# Designing a minibinder for a Legionella DUF4440 protein

The target is a DUF4440 domain-containing protein from Legionella israelensis. Its binding site is a face of beta strands and neighboring loops, with a mix of aromatic, aliphatic and charged side chains.

Target sequence: MPIGQEEIIELSHQFHNLVMVKKGNAEQQSEFFLYPEPRIFLLHGEDVSLQKNHEIHQKLIDEIHIPQKSWLITPLCNDPERVRAVGCVYWEGRVRHSKNREKIKCFVGEDWIVQRTSDGQLKFVLYINAYHHFLPDSAKISF

Starting binder, a helical protein of 70 residues: MKLTEEEKNARKVLQQAILETREFKDILKDYTEEDKDDFIESLKSYLKRKGISPEIFKEELEKIREVLDE

Predicted complex (target, then binder):
């Protein structure tokens, strides 16, 4: 079964809901990844473990994510069940302990590699936040 | 000049960024010059992480900036 746009959008919903809404720990996050102990690449090239990703999202509240409609999906090595997916996710959230809890609003460009396993589940092979657009009314954050 | 596979994939990311910038034009029209620079710098950081000189995609980066300036 070739991996399609609807499945990529559903994967985005499932993983980001786990991370951003349910505040899933590293073990729970790992179920979405093909290999153990993955590295994920966040904004500005920050390379983190799933444990660090969990710690980051524990500091955020009111997170929402909305995968956008257009995803460019390219099979890798002529395998329709291993694809590069390039798309965009709207994200917003607030830092839990910031003074005014001003809202951060951002479109995030995504560059993923995704593979279907023999049980039919999709797993991330590579997860990169490739670029970002902070909206003009977004809180400005410095890392 | 022939692009490596990693460079071909990066070009797709930049092409998608061009399309998304046009799609989001009404939202992004109030961007300051600093906001535009930040977006372009995020793309350059992505390229550098992949081991790709941004100069290889100078035309794509200029196109993105042109769309932001519309």
């Amino acid at each position: 079964m070739p991996i399609g746009q609807e499945e990529i959008i559903e994967l985005s919903h499932q993983f980001h809901n786990l991370v951003m809404v349910k505040k899933g720990n590293a073990e729970q996050q790992s179920e979405f990844f093909l290999y153990p102990e993955p590295r994920i690449f966040l904004l500005h090239g920050e390379d983190v473990s799933l444990q660090k990703n969990h710690e980051i999202h524990q500091k955020l509240i009111d997170e929402i994510h909305i995968p956008q409609k257009s995803w460019l999906i390219t099979p890798l090595c002529n395998d329709p069940e291993r694809v590069r997916a390039v798309g965009c996710v709207y994200w917003e959230g607030r830092v839990r302990h910031s003074k005014n809890r001003e809202k951060i609003k951002c479109f995030v460009g995504e560059d993923w590699i995704v593979q279907r396993t023999s049980d039919g589940q999709l797993k991330f092979v590579l997860y990169i936040n490739a670029y970002h657009h902070f909206l003009p009314d977004s809180a400005k954050i410095s890392f | 000049m022939k692009l490596t596979e990693e460079e071909k994939n990066a070009r797709k990311v930049l092409q998608q960024a061009i399309l998304e910038t046009r799609e989001f034009k009404d939202i992004l029209k109030d961007y300051t010059e600093e906001d535009k620079d930040d977006f372009i710098e995020s793309l350059k950081s992505y390229l550098k992480r992949k081991g790709i000189s941004p100069e290889i995609f100078k035309e794509e980066l200029e196109k993105i900036r042109e769309v932001l300036d519309e």

All structures and binding effects described here come from computation, and none from measurement in a laboratory. Each design is made from, and compared with, the best one so far, called the reference.

## 1. L43->W

Binder L43, in helix 2, rests against target Y131. What happens with a tryptophan there?

By the model, the design is less likely to bind. W43 reaches target H133 as well as Y131, but the binder shifts, and its A17 and L28 lose those same residues. The large ring probably fits only by displacing its neighbors.

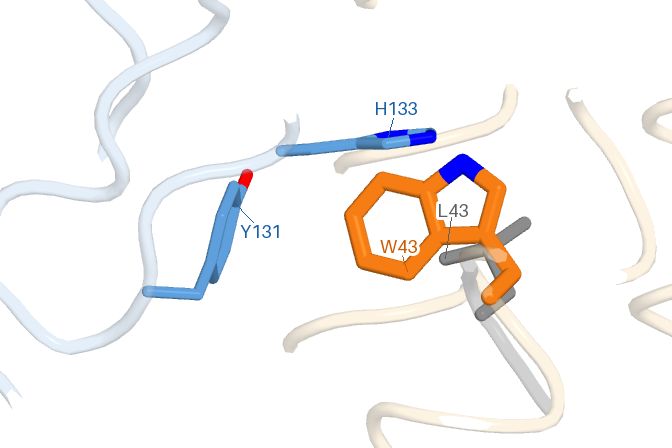
L43->W beside target Y131 and H133, with the old binder laid onto the new pose and, as in every close-up, the old side chain gray, the new one orange and target residues blue. Throughout, dashed lines are the polar contacts of just the one model drawn; the discussion ignores those that don't recur across predictions.

## 2. N9->K, Y31->R, Y46->A

Binder N9 hydrogen-bonds to target R84, loop residue Y31 lies along target H133 to P136, and Y46 bonds to target D111. How does replacing all three play out?

Binding becomes far less likely in the model, which cannot place the binder reliably. Losing two aromatic rings and putting a positive charge near target R84 could each hurt, but their effects cannot be separated.

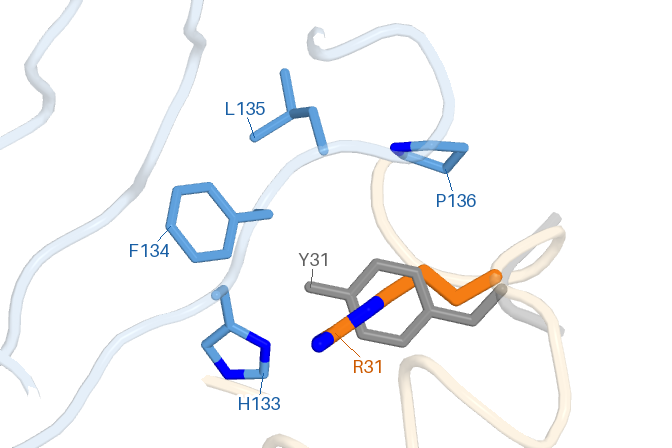
Y31->R with target H133, F134, L135 and P136, the variant laid onto the earlier pose.

## 3. E20->Q

Binder E20, in helix 1, touches target C88 and hydrogen-bonds to target Y131. What does its neutral counterpart do?

The model rates this design more likely to bind, and it becomes the reference. Q20 keeps C88 but loses the Y131 bond, so added contacts do not explain the gain. An amide may be cheaper to bury here than a carboxylate, which pays heavily for leaving water.

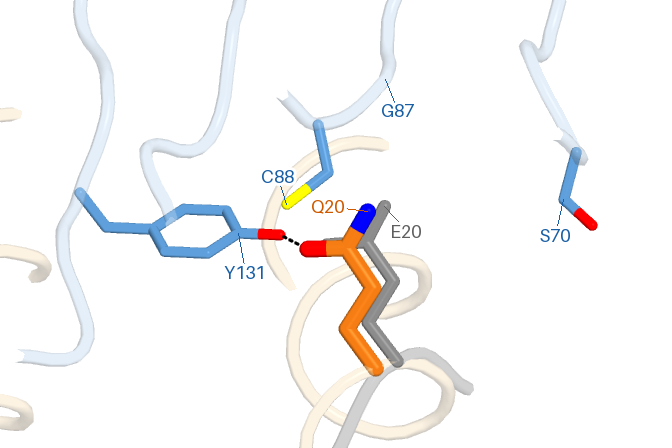
E20->Q with target S70, G87, C88 and Y131.

## 4. Q16->A, F39->L, S42->N

Binder Q16 touches target V86 and bonds to the backbone of target S70. F39 covers target Y131 to H133, and S42 bonds to the backbone of target H132. How do these edits fare together?

The result is much less likely to bind, by the model. A16 makes only faint contact, L39 loses H132, and N42 bonds to target H44 instead. Binder Y31 also loses its bond to target H133. The interface seems to loosen in several places, with no one edit clearly responsible.

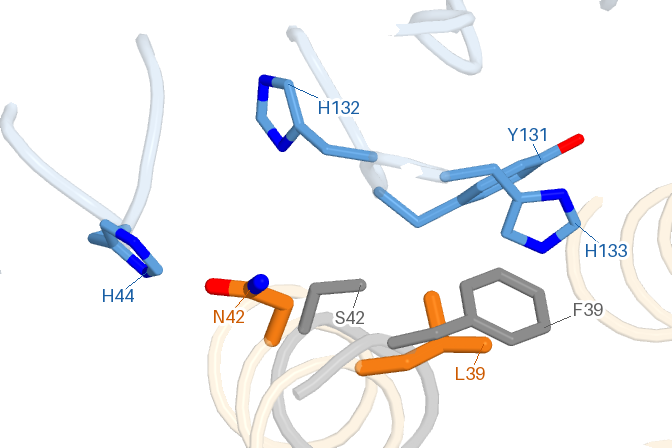
F39->L and S42->N with target H44, Y131, H132 and H133.

## 5. K12->T

Binder K12, in helix 1, leans on target L72 and hydrogen-bonds to target T74. What follows from a shorter side chain?

The predicted chance of binding is about unchanged, and the reference stays. T12 only grazes L72 and loses the T74 bond, suggesting that these contacts contribute little.

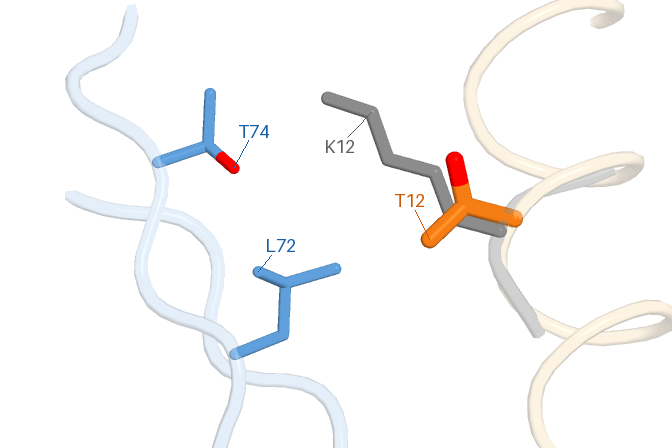
K12->T with target L72 and T74.

## 6. L28->F, S42->T, R65->K

Binder L28, late in helix 1, touches target H133, and S42 sits against target Y131 and H132. R65, in helix 3, has no lasting target contact. What does this combination do?

By the model, it is far more likely to bind, and all three edits enter the reference. F28 spans target F107 and H133, T42 keeps only Y131, and K65 stays clear of the target. Binder Q20 also gains F107 and a bond to H133. Better packing among the rings is plausible, though this design alone cannot assign credit.

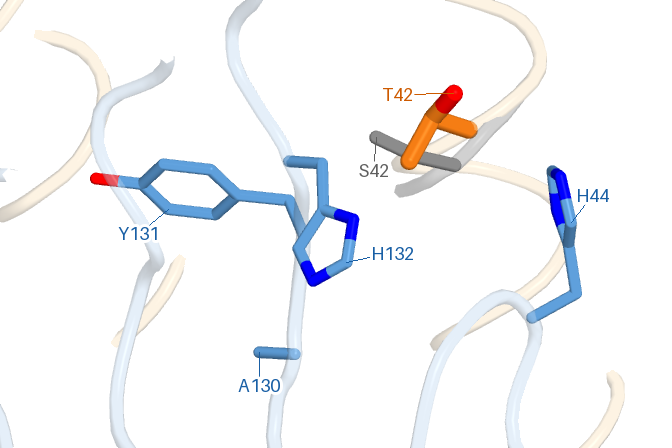
S42->T with target H44, A130, Y131 and H132.

## 7. F28->L

Binder F28 contacts target F107 and H133. What if it returns to leucine while T42 and K65 remain?

Modelled binding is now far less likely. L28 keeps H133 but misses F107, and binder Q20 loses its H133 bond. This isolates position 28 and points to phenylalanine as a major source of the previous gain, probably because its broad ring reaches both target rings.

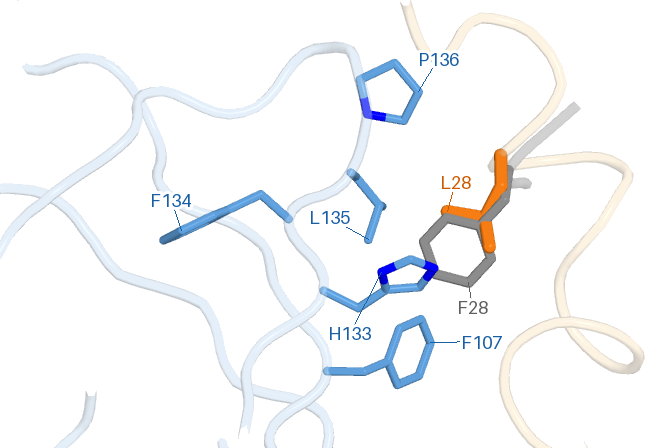
F28->L with target F107 and H133 to P136.

## 8. D30->N

Binder D30, at the end of helix 1, touches target P136. Does removing its charge matter?

The design is about as likely to bind as the reference, by the model, and is not kept. N30 makes the same contact, as might be expected of a similar shape against an uncharged proline.

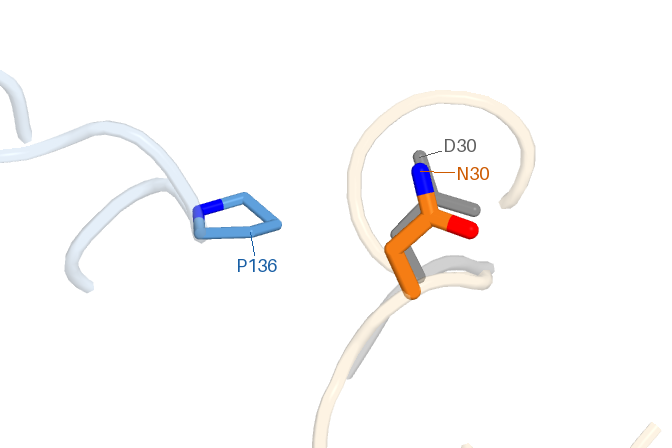
D30->N with target P136.

## 9. A17->V, Y31->M, T42->Y

Binder A17 and T42 both contact target Y131, while Y31 hydrogen-bonds to target H133 and the backbone of F134. How does the binder take these edits?

Its predicted chance of binding drops sharply, and no dependable pose emerges. Two larger side chains may crowd Y131, and methionine lacks tyrosine's hydroxyl, but the cause remains unresolved.

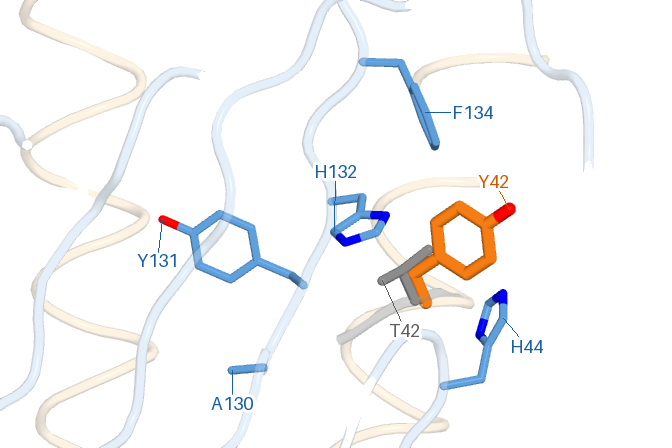
T42->Y with target H44, A130, Y131, H132 and F134, the variant laid onto the earlier pose.

## 10. V13->W, F39->L, R49->N

Binder V13 nestles among target V86, D111 and Y131, and F39 meets target Y131 and H133. R49 bonds to the backbone of target G45 and forms a salt bridge with target D47. What do the replacements do?

The model finds binding much less likely and gives no trustworthy placement. Tryptophan may overfill valine's space, though losing the F39 ring or the R49 charge could matter too.

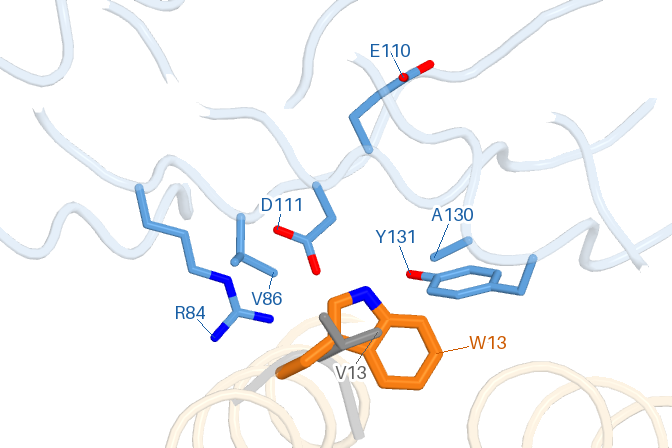
V13->W with target R84, V86, E110, D111, A130 and Y131.

## 11. I27->S

Binder I27, in helix 1, lies against target F107 and L135. What happens with a small polar residue instead?

The modelled likelihood of binding hardly moves, so the reference stands. S27 merely brushes target L135 and P136, but binder F28 picks up L135, which may compensate.

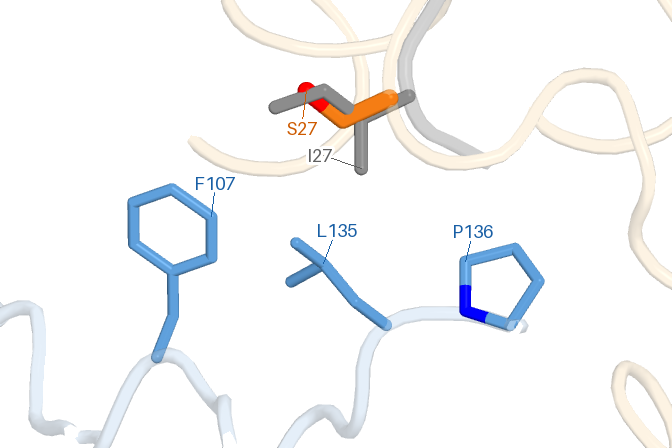
I27->S with target F107, L135 and P136.

## 12. N9->S, V13->I, Y31->M

Binder N9 bonds to target R84 and D111, V13 touches target V86, D111 and Y131, and Y31 holds target H133, F134 and P136. How does this set compare?

It is far less likely to bind, according to the model. S9 keeps only R84, I13 adds target A130, and M31 has no lasting contact. Salt bridges from binder E6 and K50 also disappear. Losing tyrosine's ring and hydrogen bonds is a likely contributor, although that edit is not isolated.

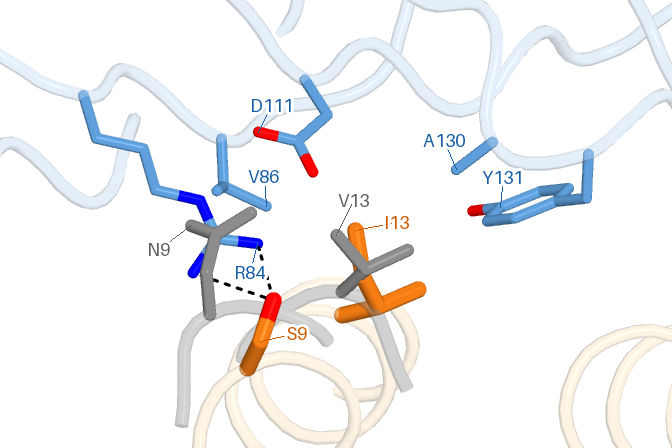
V13->I and N9->S with target R84, V86, D111, A130 and Y131.

## 13. F24->S

Binder F24, in helix 1, sits against target F107. What does trading its ring for a hydroxyl do?

Binding is more likely by the model, making this the new reference. S24 only skims target Q68 and F107, but the binder shifts: its Q16 and L19 reach target L72, and V13 reaches target A130, while some contacts with target R84, D111 and Y131 go. With F28 already on F107, removing the second ring may let the helix settle more favorably.

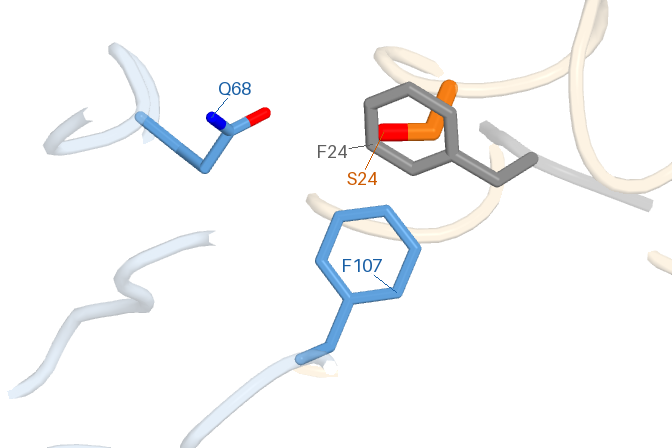
F24->S with target Q68 and F107.

## 14. R49->M

Binder R49, in helix 2, now touches target H44 and hydrogen-bonds to the backbone of target A130. How does methionine fare?

The model judges it less likely to bind. M49 contacts target G45 and I128, and the binder shifts, giving up the Q16, L19 and V13 contacts just gained. Arginine's backbone bond, which methionine's side chain cannot make, may help hold the reference's pose.

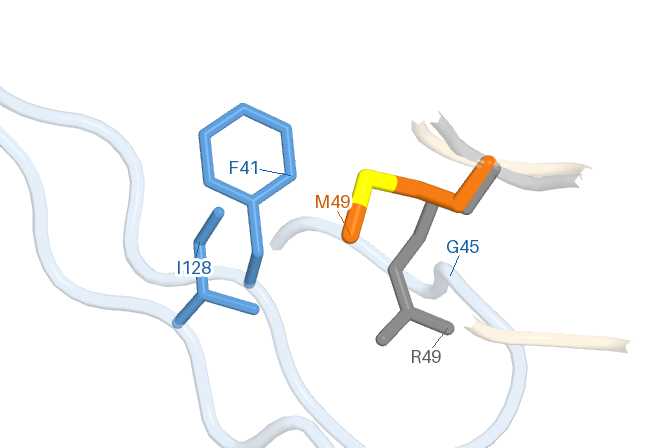
R49->M with target F41, G45 and I128, the old binder laid onto the new pose.

## 15. Q20->N

Binder Q20 now touches target C88 and hydrogen-bonds to target Q68. What changes with a shorter amide?

Predicted binding is about equally likely, and Q20 stays. N20 still touches both residues, while binder S24 takes over bonding to Q68. Neutrality may matter more here than length.

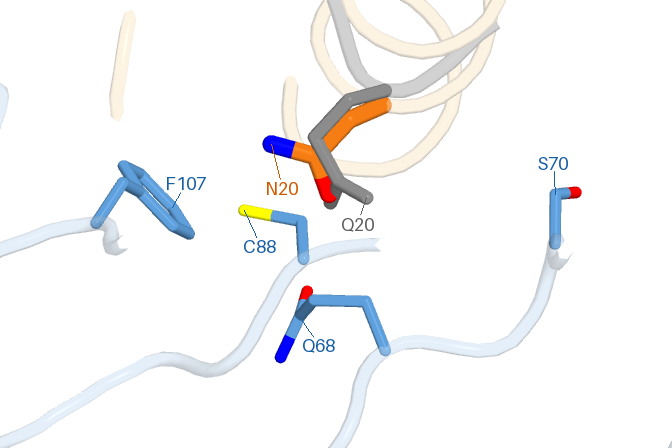
Q20->N with target Q68, S70, C88 and F107.

## 16. N9->H, V13->K, F39->Y

Binder N9 bonds to target R84, V13 sits among target V86, D111, A130 and Y131, and F39 contacts target Y131 and H133. What do larger, polar replacements do?

By the model, they leave the binder far less likely to bind. H9 adds a bond to target D111, K13 bonds to the backbone of target G87 and E110, and Y39 loses Y131. Burying lysine's charge may cost more than the new bonds repay, though the other edits could share responsibility.

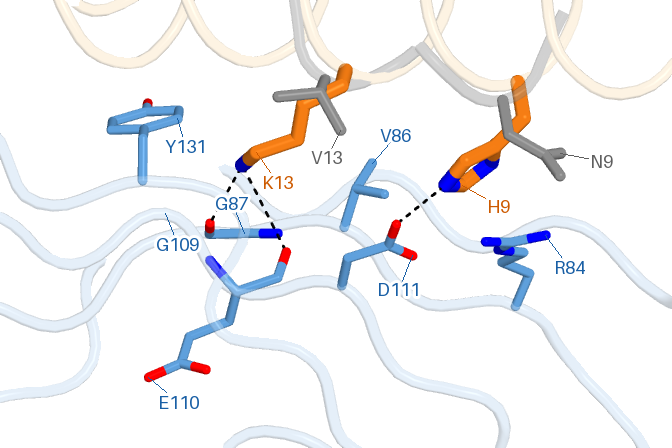
V13->K and N9->H with target R84, V86, G87, G109, E110, D111 and Y131.

## The final design

The best overall is design 13, which carries E20->Q, F24->S, L28->F, S42->T and R65->K. The model places it confidently and rates it far more likely to bind than the starting binder.

Final sequence: MKLTEEEKNARKVLQQAILQTRESKDIFKDYTEEDKDDFIETLKSYLKRKGISPEIFKEELEKIKEVLDE

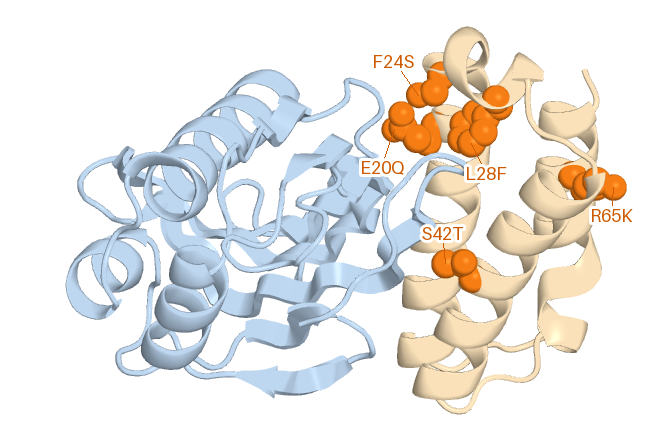
The whole final complex, with the target pale blue, the binder pale orange and side chains that differ from the start as orange spheres.

## What this target wants

The predictions favor a binder that covers target V86, F107, Y131 and H133 without crowding them. Single edits give the firmest guidance: phenylalanine at binder position 28 against target F107, a small residue at 24 alongside it, a neutral amide at 20, arginine at 49 to reach the target backbone, and leucine rather than tryptophan at 43.

Binder V13, Y31 and F39 also appear to carry the interface, offering a compact hydrophobic side chain, a hydrogen-bonding ring and a nonpolar ring, respectively. Every design replacing one of them is predicted to be far less likely to bind, though always with other edits present. Binder positions 12, 27 and 30 tolerate the substitutions tried.

The predictions argue against extra bulk around target Y131, a negative charge at binder position 20 and, more tentatively, a large or charged residue at binder position 13.